Designing a nanobody against HybF

A protein surface made of a helix end, a short loop and a neighboring strand poses a mixed chemical problem. Its backbone groups need hydrogen bond partners once water is displaced, while its hydrophobic side chains lie among polar and charged ones that are costly to bury. The site considered here was such a surface on the hydrogenase maturation factor HybF from Morganella morganii.

Target sequence: MHELSLCMSAADIIREQAEQHGIARVTDVWLEVGALADVEESALHFCFDIACRDTVAQGCTLHIDVIPAQAWCWDCSREAEIMQHAGCCPHCGSERLRISEGDDLRVKSLEGE

Starting nanobody: EVQLLESGGGEVQPGGSLRLSCAASGFTISDYTMSWYRQAPGKQREWVSYINSNGRTNYAESVKGRFTISRDNAKNTLYLQMSSLRAEDTAVYYCAKSAQEGGYVDFDNYIDVWGQGTLVTVKP

Computed backbone of the complex, before any changes:
């Protein structure tokens, strides 16, 4: 499952970072999710709870921030922000786009005690 | 003005001991996570140890059991007691202050202040 795999990777990062920063219990996690990451938010919440069981982050509050993807438009020669797998540049309507970022998930920050 | 000033470096024989100090000004060290890092010639800076605001400590595996981090809140000073020193411990040692108080960690901006460094040389 795509969401579960992403959450398992995030939980590993959270566990490693909590150890490195002297945090015994993680209470909050902020994730940045690319708009083109093909994830469903309620599925992320569910999978994150599973991934964090028996870790320092069990029961933490998950905050999700969806970040626009970046794509290069070959017709305009500039970057464009896109929120879906639409085939058109929002500036000129071109279909000649190359996704440069925004199809992944990362842990942005955490808080704990 | 926030400053960190390291001292206590020097030349030592293998198996010897040194105590590094980091005098902090402009902030209260017990409110933050304080860390030691080191950089050997030609290598990337690497984490050595931290002490967080709650007094919890941790160490890189390469120094565990040999180094002890501590602080004196009355003197606003961080320490690193180094023992059983080896040639691979030769490096410039840096004191570092976390950007935020308490338990918030922003992975893009974790350390905001570095000291100037103090050189530790372990003779072969």
């Amino acid at each position: 499952m795509h969401e579960l795999s992403l959450c398992m990777s995030a939980a590993d990062i959270i566990r490693e970072q909590a150890e490195q920063h002297g945090i015994a219990r993680v209470t909050d996690v902020w994730l940045e999710v690319g708009a083109l990451a093909d994830v469903e938010e309620s599925a992320l919440h569910f999978c994150f709870d599973i991934a964090c069981r028996d870790t320092v982050a069990q029961g933490c509050t998950l905050h999700i921030d969806v970040i626009p993807a970046q794509a290069w438009c070959w017709d305009c020669s500039r970057e464009a922000e896109i929120m879906q797998h639409a085939g058109c540049c929002p500036h000129c309507g071109s279909e000649r786009l190359r996704i440069s970022e925004g199809d992944d998930l990362r842990v942005k920050s955490l808080e704990g005690e | 003005e926030v400053q960190l000033l390291e001292s206590g470096g020097g030349e030592v024989q293998p198996g010897g001991s040194l105590r590094l100090s980091c005098a902090a000004s402009g902030f209260t060290i017990s409110d933050y996570t304080m860390s030691w890092y080191r950089q050997a010639p030609g290598k990337q800076r690497e984490w050595v140890s931290y002490i967080n605001s709650n007094g919890r400590t941790n160490y890189a595996e390469s120094v565990k059991g040999r180094f002890t981090i501590s602080r004196d809140n009355a003197k606003n000073t961080l320490y690193l007691q180094m023992s059983s020193l080896r040639a691979e411990d030769t490096a410039v040692y840096y004191c570092a202050k976390s950007a935020q108080e308490g338990g918030y960690v922003d992975f893009d901006n974790y350390i905001d202040v570095w000291g100037q460094g103090t050189l530790v040389t372990v003779k072969p």

All structures and outcomes below were computed, so each verdict reflects a prediction about the interface and none comes from an experiment. Residues are numbered sequentially along each chain, without an antibody numbering scheme. Each candidate was compared with its parent, the best design up to that point.

1. V105→A, in the binder's CDR3 loop, ranked worse than the starting design. Alanine removed the two methyl branches of valine and with them some hydrophobic surface. Neither design could be placed reliably on HybF, so the decline could not be traced to a particular contact. Valine stayed.

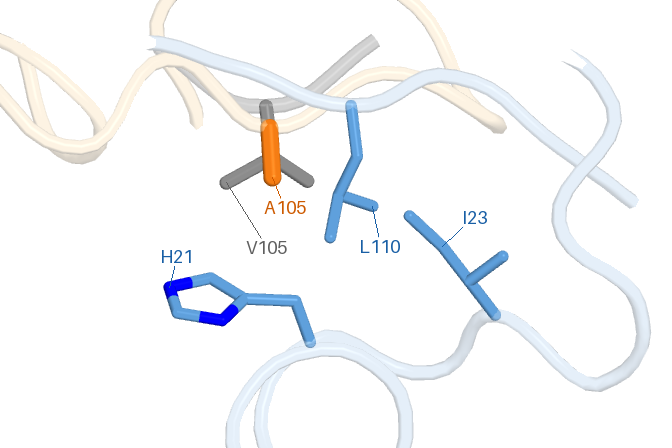
V105→A, with the old side chain in gray, the new one in orange, and target residues H21, I23 and L110 in blue. The close-ups each come from a single predicted structure, whose polar contacts are dashed; the text follows the consensus of the predictions, so the two can differ.

2. D106→Q, at the next CDR3 position, gave a poorer predicted binder. A short, negatively charged side chain became a longer, neutral amide. The charge or the compactness of aspartate may have been useful, but the binding geometry was uncertain before and after, and the change was dropped.

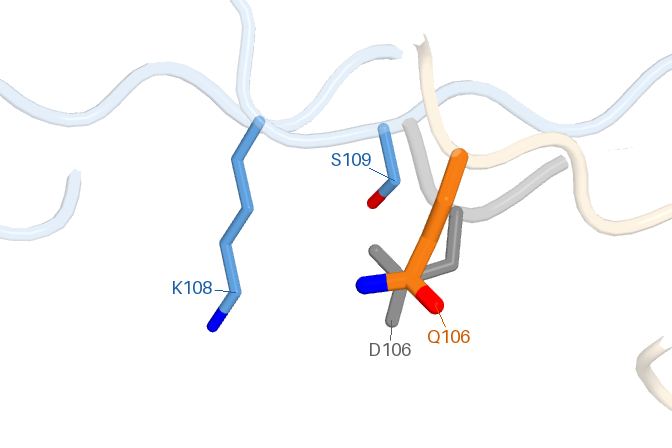
D106→Q in the binder, shown with target K108 and S109.

3. F107→K, also in CDR3, was expected to reduce affinity. It replaced a hydrophobic aromatic ring with a flexible chain ending in a positive charge. No dependable contacts were available for either residue, so a preference for a nonpolar side chain here was only an inference. The parent kept phenylalanine.

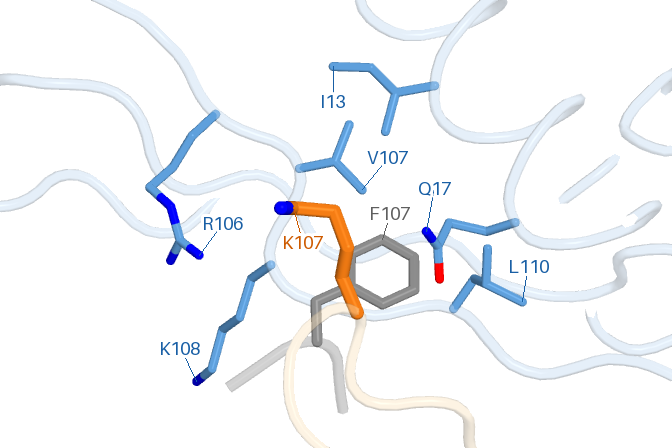
F107→K, with target residues including Q17, R106, V107 and K108.

4. V105→T was predicted to destabilize the complex and was discarded. Threonine has nearly the shape of valine but carries a hydroxyl in place of one methyl group. Taken with the alanine result, this suggested that the position needed both bulk and hydrophobic character, although there was again no trustworthy binding mode to confirm it.

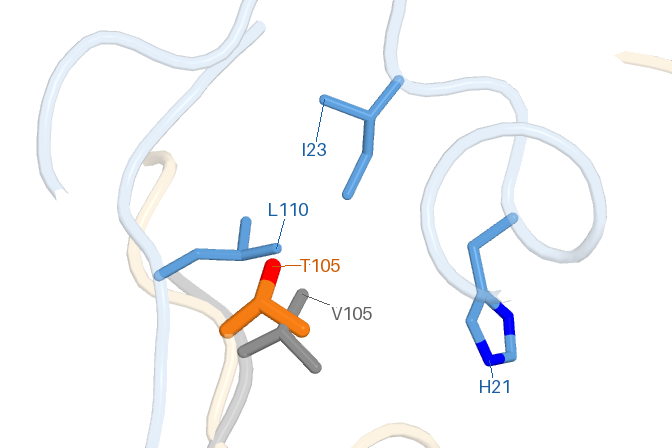
V105→T, shown beside target H21, I23 and L110.

5. N58→K, in CDR2, ranked about the same as the parent. Exchanging a small neutral amide for a long cationic side chain left the nanobody's placement unresolved, so contacts offered no explanation. Asparagine was retained.

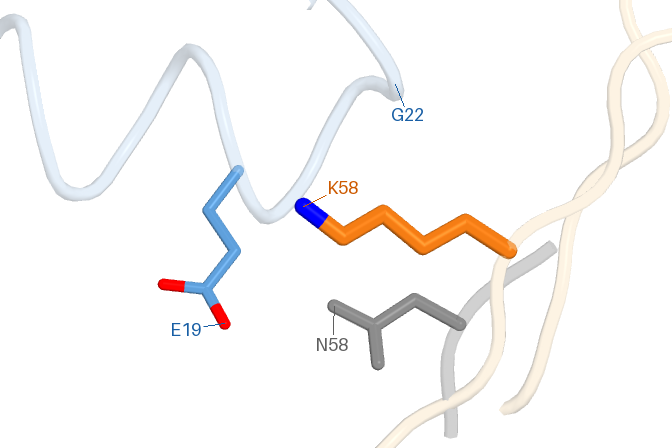
N58→K, with E19 and G22 of the target.

6. G103→S, in CDR3, left predicted affinity essentially unchanged. Serine added a small polar side chain and would have removed some of glycine's backbone freedom. That appeared tolerable, though neither version had a well-defined position on the target, and the change was not adopted.

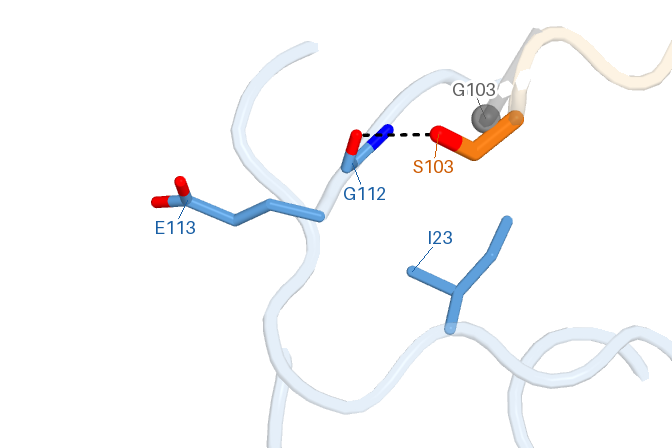
G103→S, with target I23, G112 and E113.

7. E101→T made neither a better nor a poorer predicted binder. This CDR3 change shortened the side chain and removed a negative charge, apparently at little cost. The docking remained uncertain, and the starting design was still the parent.

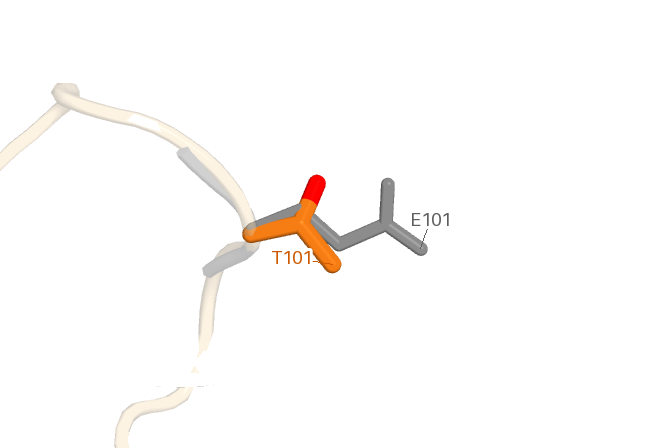
E101→T, with no target residue near enough to be drawn.

8. F107→L ranked slightly better. Whereas the phenylalanine design had no reliable placement, this one had a defined interface. Binder L107 lay against target Q17, V107 and K108, and its backbone formed a hydrogen bond with the backbone of K108, so it touched both the helix and the strand. Leucine plausibly preserved the hydrophobic character that lysine had given up while fitting more easily than a rigid ring. This candidate became the parent.

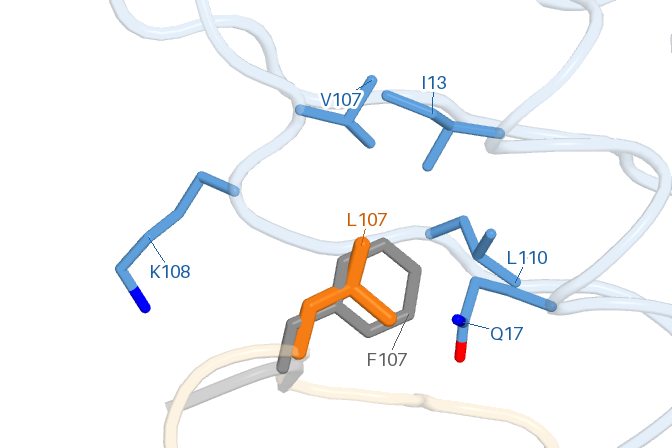
F107→L among target I13, Q17, V107, K108 and L110.

9. Y110→D, in the binder's CDR3, had no appreciable effect on predicted stability. Tyrosine had rested against target H21, which the shorter aspartate only grazed. Meanwhile, in CDR2, binder N52 gained a hydrogen bond to the backbone of target H21, and binder R56 gained one to the backbone of target G22. These may have offset the diminished packing. The change was not carried forward.

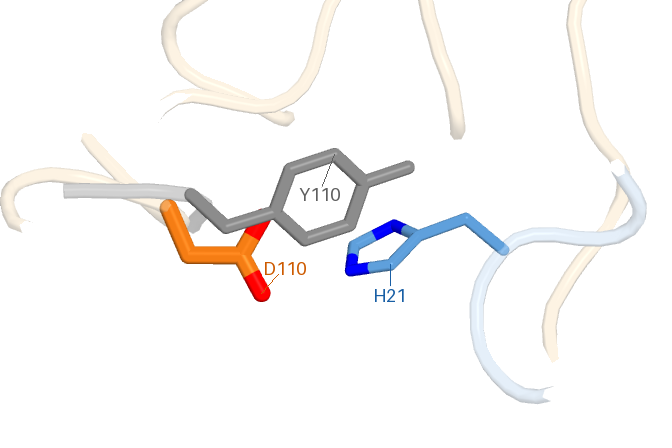
Y110→D in the binder, shown with target H21.

10. Y110→H produced a poorer predicted binder. The parent's tyrosine had packed against target H21, but with the smaller, more polar histidine ring the complex could no longer be modelled with confidence. Polarity alone was an unlikely cause, since aspartate had been tolerated, and the contacts left the result unexplained. Tyrosine stayed.

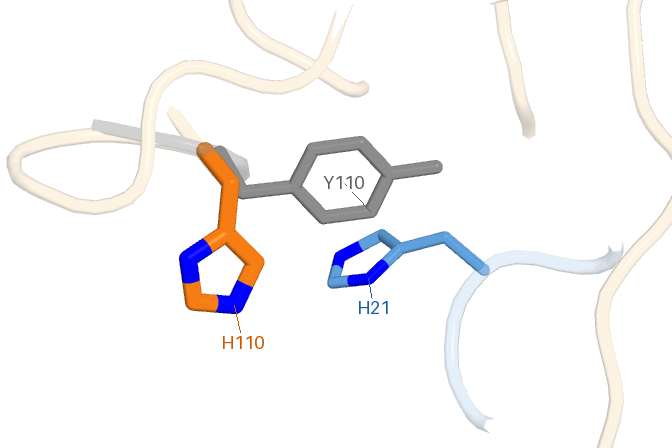
Y110→H, alongside H21 of the target.

11. G103→P was expected to reduce affinity. In the parent, binder G103 shared a main-chain hydrogen bond with target G112, whereas the proline design had no dependable binding mode. Proline lacks an amide hydrogen and tightly restricts backbone angles, and either property could have disrupted that pairing. This reading also fitted the earlier tolerance of serine, which has neither limitation. Glycine was kept.

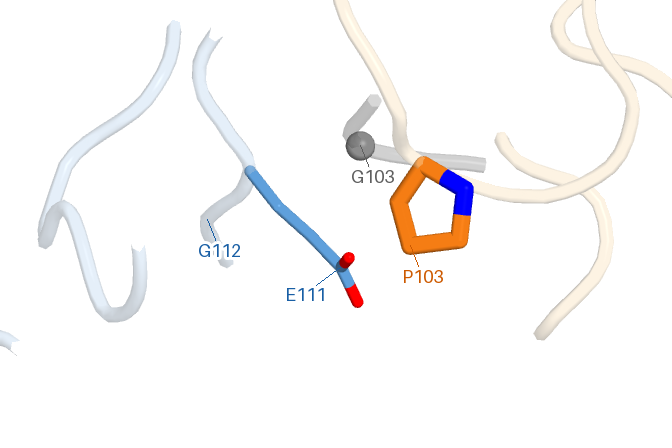
G103→P, with target E111 and G112.

12. Y110→F ranked level with the parent. Phenylalanine maintained the packing against target H21, suggesting that the tyrosine hydroxyl was dispensable. Binder Y50 gained hydrogen bonds to the backbone of target Q20 and H21, as did binder R56 to that of target G22. New hydrogen bonds in a model thus did not guarantee a better ranking, and the parent was unchanged.

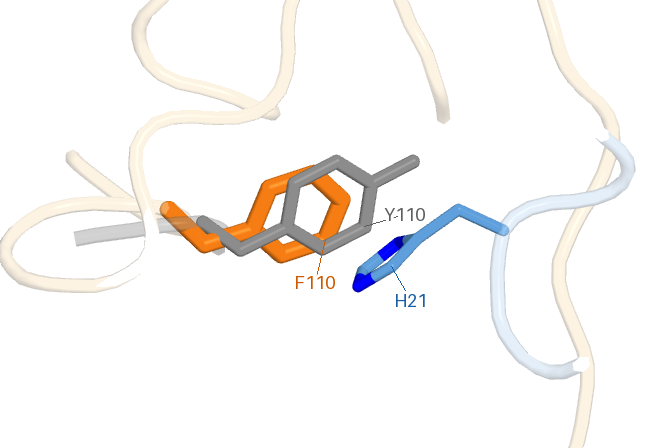
Y110→F, shown next to target H21.

13. Y110→L was predicted to stabilize the complex greatly. Leucine packed against target H21 as tyrosine had, but contacts shifted elsewhere. Binder W47, a framework residue, gained packing against target Q20 and a hydrogen bond to its backbone. Binder Y50 began to pack against target E19 while losing its hydrogen bonds to the backbone of E19 and G22. A compact, branched hydrophobic side chain may have let the nanobody settle against the helix end in a way that neither the rings nor aspartate allowed. The change was carried forward with F107→L.

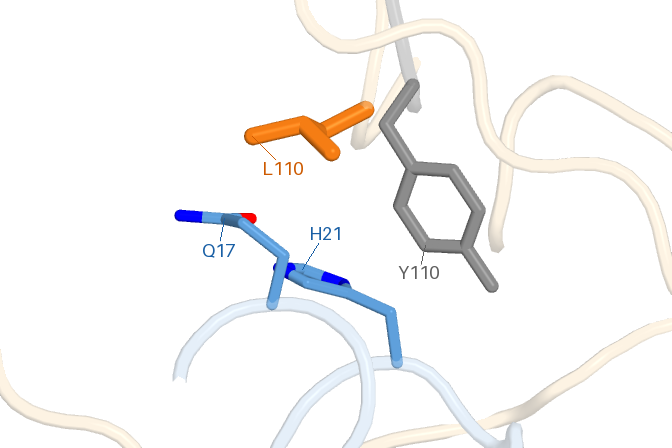
Y110→L in the binder, with target Q17 and H21.

14. L107→I was expected to leave affinity about where it was. Isoleucine reproduced leucine's packing against target Q17, V107 and K108, along with the main-chain hydrogen bond to K108. The position therefore seemed to accept either branching pattern. A salt bridge between binder D108 and target K108 disappeared without an evident net penalty. Leucine remained in the parent.

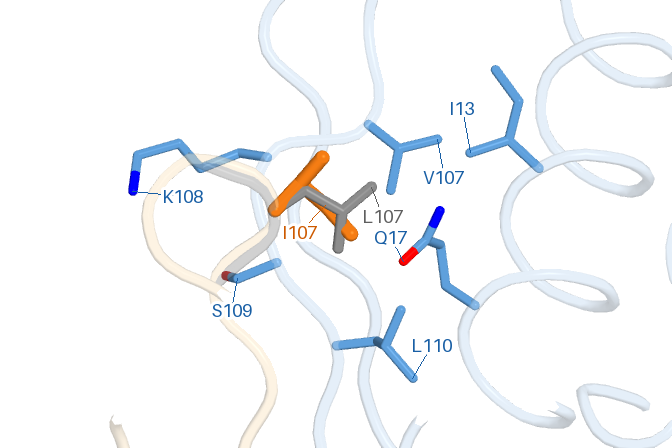
L107→I, with target residues including I13, Q17, V107 and K108.

15. Y50→T, in CDR2, yielded a better predicted binder. Tyrosine had spread across target E19, Q20, H21 and G22. Threonine packed against just Q20 and H21 and formed a hydrogen bond to the Q20 backbone, while binder T33 in CDR1 came into contact with H21. In exchange, binder W47 lost its hydrogen bond to the Q20 backbone, binder V105 lost contact with target I23, and binder L110 no longer packed against target H21. The smaller side chain perhaps allowed a closer fit around the helix end that outweighed these losses. The change was kept.

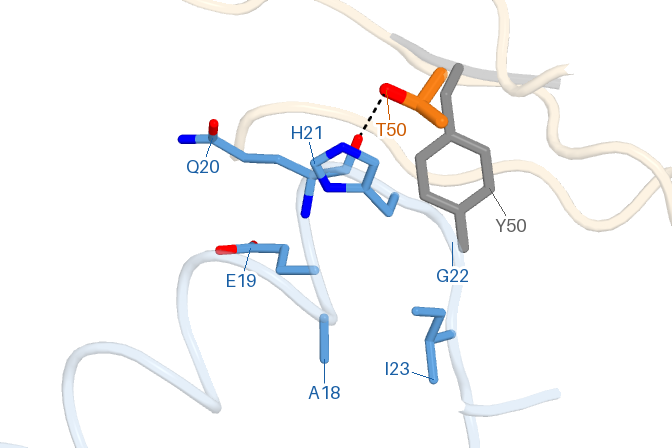
Y50→T, with the target segment from A18 through I23.

The best design overall combined Y50→T + F107→L + Y110→L. It ranked far better than the starting nanobody, and its interface was predicted with confidence.

Final nanobody: EVQLLESGGGEVQPGGSLRLSCAASGFTISDYTMSWYRQAPGKQREWVSTINSNGRTNYAESVKGRFTISRDNAKNTLYLQMSSLRAEDTAVYYCAKSAQEGGYVDLDNLIDVWGQGTLVTVKP

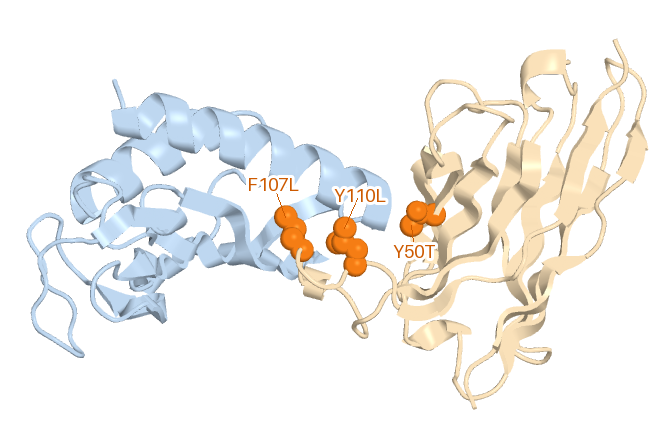
The whole final complex, with the target in pale blue, the binder in pale orange, and the side chains altered by Y50→T + F107→L + Y110→L as orange spheres.

Along the target strand, the predictions favored a CDR3 that paired backbone to backbone, with binder G103, V105 and L107 bonded to target G112, L110 and K108, respectively. Position 103 suited glycine and tolerated serine in the starting design, 105 preferred hydrophobic valine, and 107 suited leucine or isoleucine. Acidic residues complemented the strand's positive charges, as binder D106 formed a salt bridge with target K108 and binder D108 paired with target R106 and K108. Binder Y104 lay against target W30, S109 and E111, although no alternative to it was tested.

At the helix and adjoining loop, the predictions favored compact side chains. The largest gain came from leucine at binder position 110, which finally rested against target Q17, and a further gain came from a small hydrogen-bonding threonine at position 50. Binder T33, W47, N52, R56 and N58 completed this face through packing and hydrogen bonds to the target backbone. The binder residues to avoid, on these predictions, were proline at 103, alanine or threonine at 105, glutamine at 106, lysine at 107 and histidine at 110.